# Design review: a minibinder against an organic solvent tolerance-like protein

The target was an organic solvent tolerance-like N-terminal domain-containing protein from Campylobacterota, possibly a single domain of it.

Target sequence: MNFIKLLLPFFMLFALYAQKVEVSSDSMKAEEMKKEVHFIGNVKVKQHDSWLHGDKVVVYFDENNKTKMYEAQAIGKEKTVTFEVKEKKGFYKGSALNVKYYPVTSKYVLTGKAVIDDLLNKRHVNGDVITLDMITGNAIVKGSRKKPVKFIFDMKEKK

Starting minibinder, 68 residues: GPKEVTINVSPSILRDPELLEEQKRKLRIKLTNPSVRVRAYFDNEDGSHIPAELLLILVQEVKKDERQ

Here is the predicted structure of the unmutated complex.
Amino acid sequence: MNFIKLLLPFFMLFALYAQKVEVSSDSMKAEEMKKEVHFIGNVKVKQHDSWLHGDKVVVYFDENNKTKMYEAQAIGKEKTVTFEVKEKKGFYKGSALNVKYYPVTSKYVLTGKAVIDDLLNKRHVNGDVITLDMITGNAIVKGSRKKPVKFIFDMKEKK
Amino acid sequence: GPKEVTINVSPSILRDPELLEEQKRKLRIKLTNPSVRVRAYFDNEDGSHIPAELLLILVQEVKKDERQ
């Protein structure tokens, strides 16, 4: 019996997990010469059960037109970028004045009044800067008035 | 005029001239009308997690038409 024939349905299931990303905003500006796309005003990003809300989101592209970084910002007093990441084994809520995501390295950098709540493991982290490595699950916290916390996010399950 | 434009970008859309022209027209409306809200969907269709590059391709196609 050919094992290759038995595996084809599973590859179609992974293809069905192709991740459609939705972004909505009041305004959009294309800075082609800078290789940036700006979403401005009441910005909402959604991907499956995960979401992010901010006042401005910028997509930065490198010289090869690959996505280098996403940057979400809050503008104004008493405002933060907020987000929720809900995956099979992970449930996180967070906020910061600025949130950057680097897709090539799978790193989040939360800057300014940074807070992350790991709702499944009942863990709370805050500081001036929180760096999340989604590949390793490590978080590095800088500028906390409490002791720096290093913990591992267990986001890994059979894919 | 519309209050919101919906832009869909995928490899299959970029390969189909009629569908591509439709998305270019919608993007041009948004880029020239700041008060119109935008809703953009990016889908690589192959399971890759970097779909935003498709939007840049569409933006470049619109800007190319304006230059010539």

The site lay mostly on β-strands, spanning roughly target Q19–F39 and V59–Y70. The binder's strand 2 paired with the backbone of target V21, V23 and S25, helix 2 rested against target S27 and M28, and helix 3 covered the surface around target F39 and F61. Below, residues belong to the binder unless marked as the target's. All structures and outcomes here were predicted by computation, and none was measured.

## 1. R37N/A40R

R37N/A40R greatly underperformed the starting design in silico and could not be docked reliably. R37 had formed a salt bridge with target D26, while A40 had paired with target V23. Losing the bridge or placing arginine beside hydrophobic residues could have been responsible.

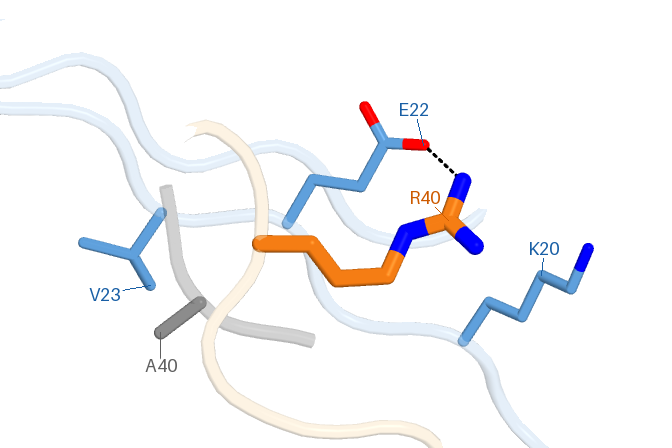
A40R near target K20, E22 and V23, with the old side chain gray, the new one orange and target residues blue. Dashes in these pictures mark polar contacts in a single prediction; the description keeps to bonds found in a majority of the models.

## 2. E45F

E45F was disfavored by the calculation, leaving the start as the incumbent. Loop residue E45 had no stable target contact, and the variant's placement was uncertain, so contacts offered no explanation.

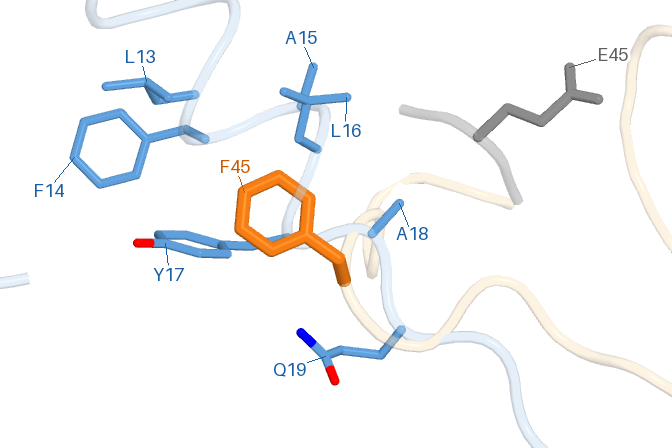
E45F, superimposed on the earlier design's pose, near target L13–Q19.

## 3. R37K/Y41I/D43I/L56F

R37K/Y41I/D43I/L56F far outperformed the start in silico and became the incumbent. On helix 3, F56 kept leucine's contacts with target F61 and N65 and also reached target E32 and K35, plausibly because its ring covered more surface. Both strand 2 isoleucines retained their predecessors' partners, while K37 touched target D26 without arginine's salt bridge. Elsewhere, L31 gained target K29 and A30. This step isolated no single substitution.

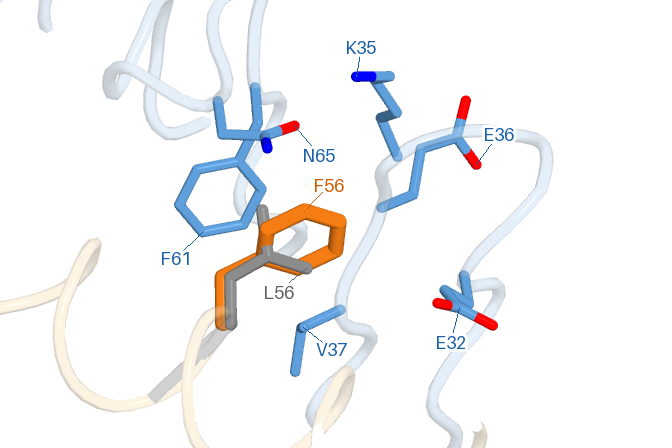
L56F among target E32, K35, F61 and N65.

## 4. L31Q/S35R/A40T/A52W

L31Q/S35R/A40T/A52W roughly matched the incumbent in silico and was not retained. On helix 3, A52 had touched target Y70; tryptophan hydrogen-bonded to it and added target V21, V23, F39, V59 and F61. On helix 2, however, Q31 lost target K29 and A30, perhaps offsetting that gain. T40 preserved strand pairing, and R35 made no lasting contact.

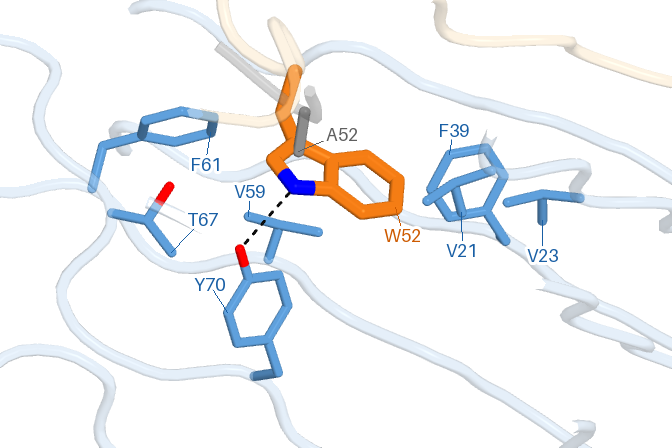
A52W among target V21, V23, F39, F61 and Y70.

## 5. A52W/F56A

The calculation strongly disfavored A52W/F56A and found no dependable binding mode. Because W52 had been tolerated in step 4, removing the F56 ring from target E32, K35, F61 and N65 was the likelier cause.

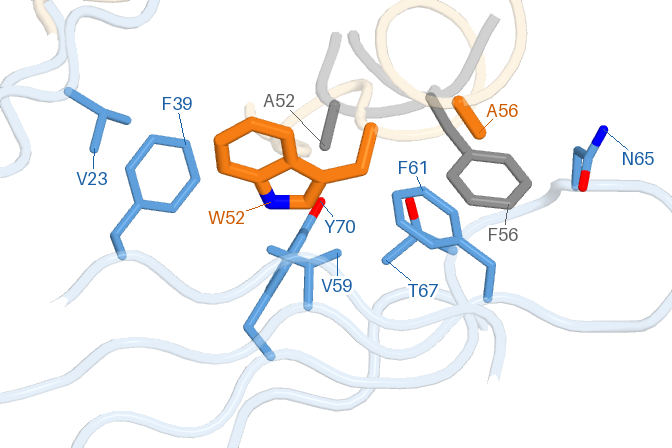
A52W/F56A near target F39, F61, N65 and Y70.

## 6. F42L

F42L outperformed the incumbent in silico and was carried forward. Leucine kept the strand 2 backbone hydrogen bond to target V21 but gave up the ring's packing against target V21 and V23. A smaller hydrophobic side chain may have fitted more comfortably, although the contacts alone did not explain the gain.

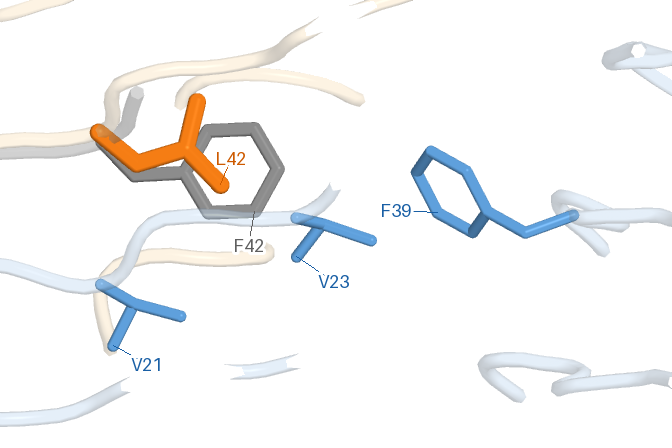
F42L beside target V21, V23 and F39.

## 7. L42F/E45A

L42F/E45A was heavily disfavored by the calculation. The restored ring met target V23 and F39, but neighboring I41 and I43 lost target E22 and K20, respectively. Position 45 only grazed the target either way. Step 6 implicated phenylalanine, without excluding a cost from E45A.

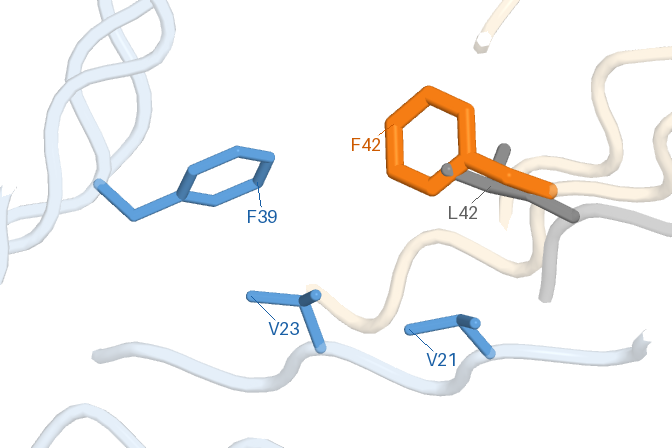
L42F beside target V21, V23 and F39.

## 8. P51V

P51V underperformed by a wide margin in silico. Proline, at the beginning of helix 3, had contacted target Q19 and V21; valine kept only the latter, and E53 lost its packing against target F61. Proline's rigid ring may have helped position the helix.

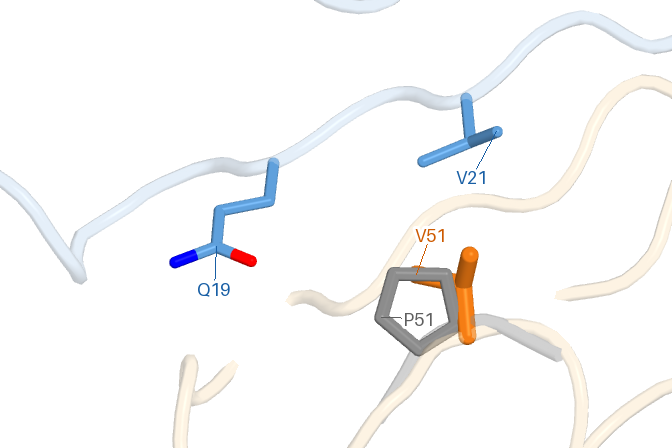
P51V next to target Q19 and V21.

## 9. F56I

The calculation disfavored F56I. Like the original leucine, isoleucine touched target F61 and N65 but fell short of target E32 and K35. This single substitution supported the inference that an aromatic ring's reach mattered here.

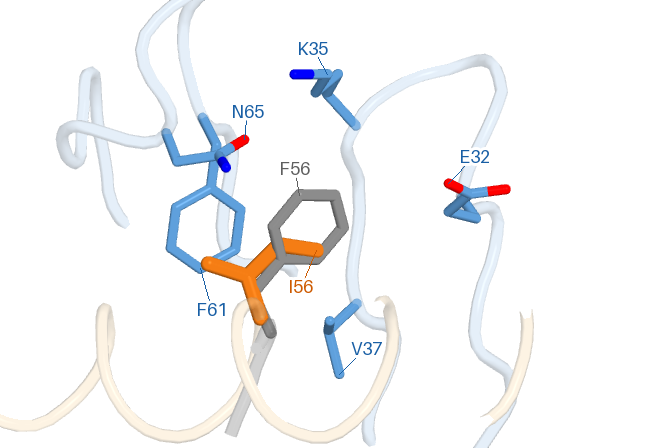
F56I among target E32, K35, F61 and N65.

## 10. K37N/V38N/P51Y/E53Y

K37N/V38N/P51Y/E53Y underperformed severely in silico, with no trustworthy placement on the target. V38N put a polar amide where valine had met target M28 and F39, and E53Y replaced a hydrogen-bonding partner of target T67. Given step 8, losing P51 was also suspect.

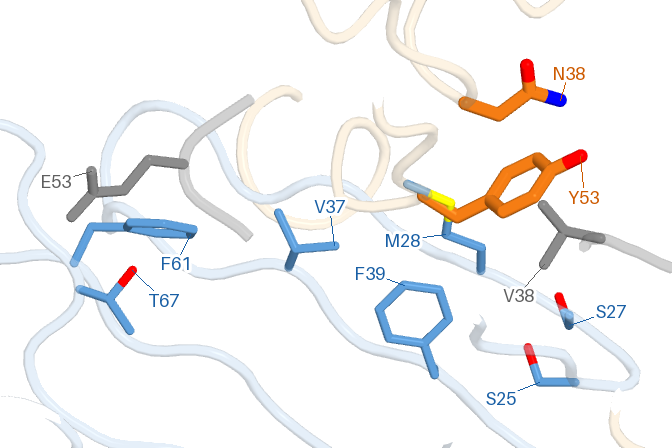
E53Y and V38N, superimposed on the earlier design's pose, near target M28, F39, F61 and T67.

## 11. K30A/I50S

K30A/I50S was favored by the calculation, and both substitutions were kept. In the loop before helix 3, serine exchanged isoleucine's packing against target T67 and P103 for a hydrogen bond to that threonine, a natural partner for a small hydroxyl side chain. On helix 2, A30 largely surrendered lysine's contacts with target S27 and M28. Either substitution could have supplied the benefit.

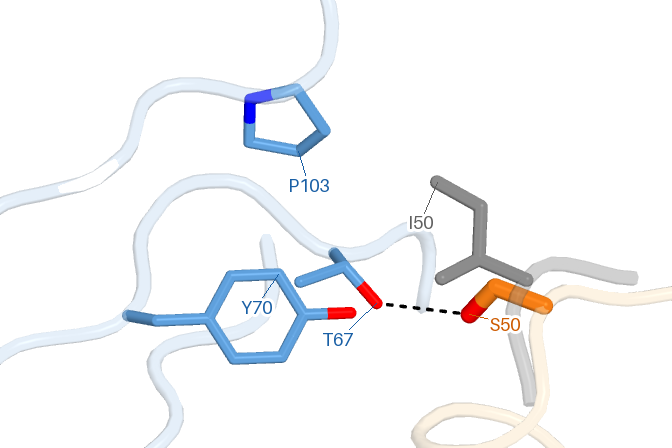
I50S near target T67, Y70 and P103.

## 12. L27I/L31E/V38L/A40N

In silico, L27I/L31E/V38L/A40N greatly underperformed the new incumbent. I27, L38 and N40 kept the previous contacts, whereas E31 traded packing along target M28–A30 for a hydrogen bond to the backbone of target A30. Lost hydrophobic cover may have contributed, but L31Q had been tolerated in step 4, so the larger strand residues were also candidates.

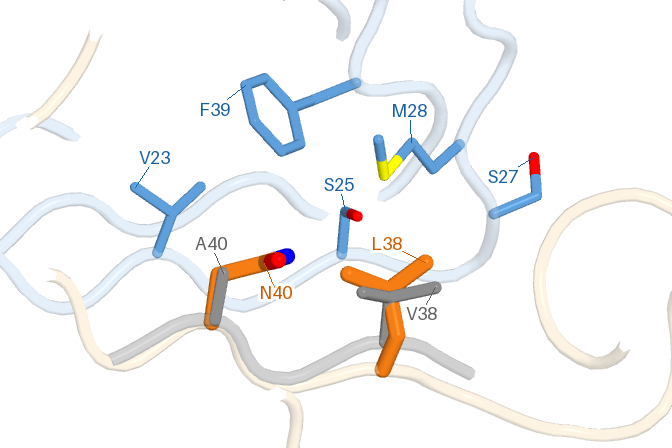
V38L and A40N along target V23, S25, M28 and F39.

## 13. V36D/F56Y

The calculation had no clear preference between V36D/F56Y and the incumbent, which stayed. Tyrosine retained target K35, F61 and N65, though not target E32, suggesting that either aromatic ring could serve. Loop position 36 remained at the fringe of the interface.

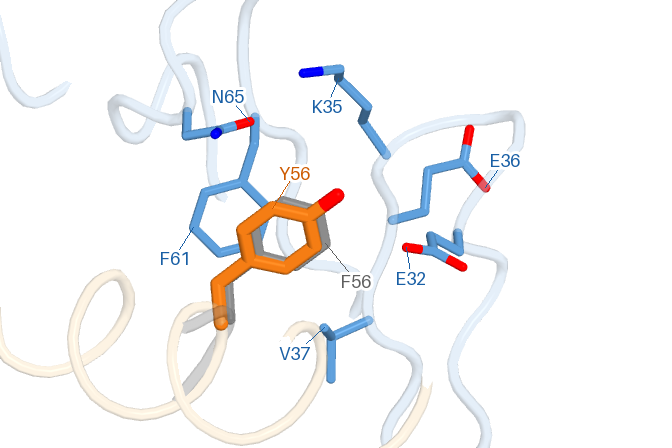
F56Y among target E32, K35, F61 and N65.

## 14. I43L/H49Q/E53Q/R67K

I43L/H49Q/E53Q/R67K ran about level with the incumbent in silico and was set aside. L43 still touched target K20, and position 49 was peripheral. The salt bridges from E53 to target K66 and from R67 to target E32 both disappeared, suggesting that neither was essential.

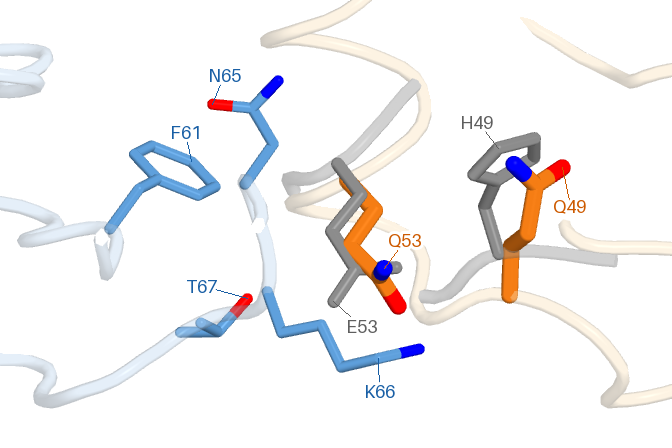
E53Q and H49Q near target F61, K66 and T67.

## 15. V36T/R39H/L42W/Q60N

V36T/R39H/L42W/Q60N was disfavored by the calculation. W42 added packing against target V21, V23 and F39, H39 reduced a salt bridge with target E22 to a hydrogen bond, and the shorter N60 scarcely reached target E32. The result fitted a penalty for bulk at position 42 without isolating it.

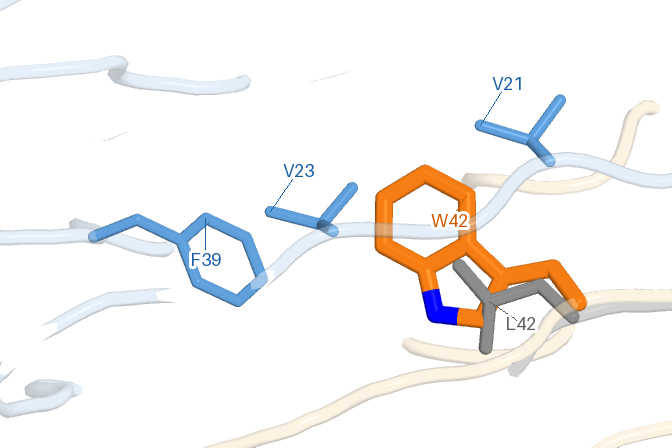
L42W beside target V21, V23 and F39.

## 16. A40W/L42Q

A40W/L42Q underperformed the incumbent in silico. Both positions stayed paired with the target strand and W40 reached target F39, but E53 lost target F61 and T67. Tryptophan may have nudged helix 3, or polar glutamine may have suited the nearby target valines poorly.

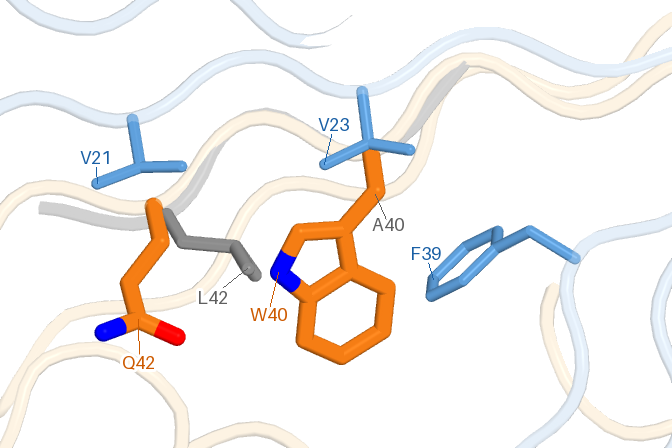
A40W/L42Q beside target V21, V23 and F39.

## 17. L31P/A40K/L55F/R67E

L31P/A40K/L55F/R67E was strongly disfavored by the calculation, and no reliable complex emerged. Proline could have distorted helix 2, lysine introduced charge near target V23, and phenylalanine might have crowded the space L55 had filled against target M28 and F39. E67 also risked repelling target E32. These effects could not be separated.

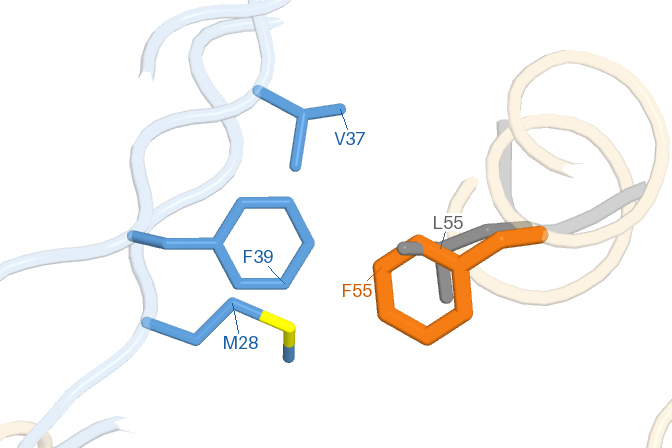
L55F near target M28, V37 and F39.

## The best design and what the target wants

The design from step 11 was the best overall and far outperformed the start in silico. It carried K30A/R37K/Y41I/F42L/D43I/I50S/L56F, and its interface was predicted with confidence.

Final sequence: GPKEVTINVSPSILRDPELLEEQKRKLRIALTNPSVKVRAILINEDGSHSPAELLFILVQEVKKDERQ

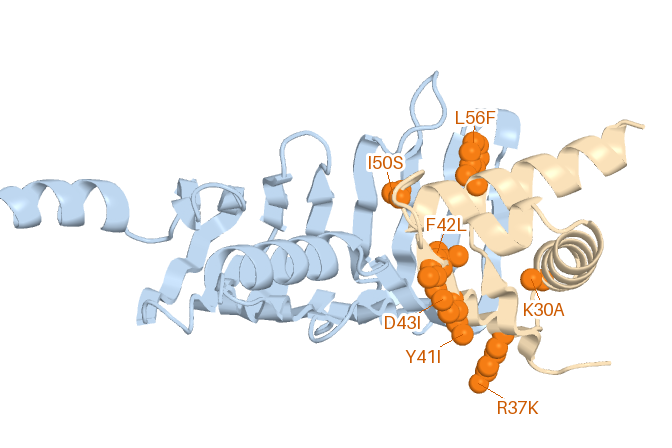
The final complex, with the target pale blue, the binder pale orange and side chains that differ from the start as orange spheres.

The predictions favored a binder that paired V38, A40, L42 and N44 with the backbone of target S25, V23, V21 and Q19. Modest side chains suited this strand: valine at 38, alanine or perhaps threonine at 40, and leucine rather than phenylalanine at 42. On helix 3, the clearest preferences were proline at 51, against target Q19 and V21, and an aromatic ring at 56, spanning target K35, F61 and N65. Leucines at 27, 31 and 55 covered target M28, and S50 hydrogen-bonded to target T67, though none of these was tested alone.

The salt bridges from positions 53 and 67 appeared dispensable. The predictions argued against replacing P51, removing the ring at 56 or adding bulk at 42. More tentatively, since the evidence came from combined substitutions, they also disfavored polar residues at 38 or 42 and large or charged ones at 40.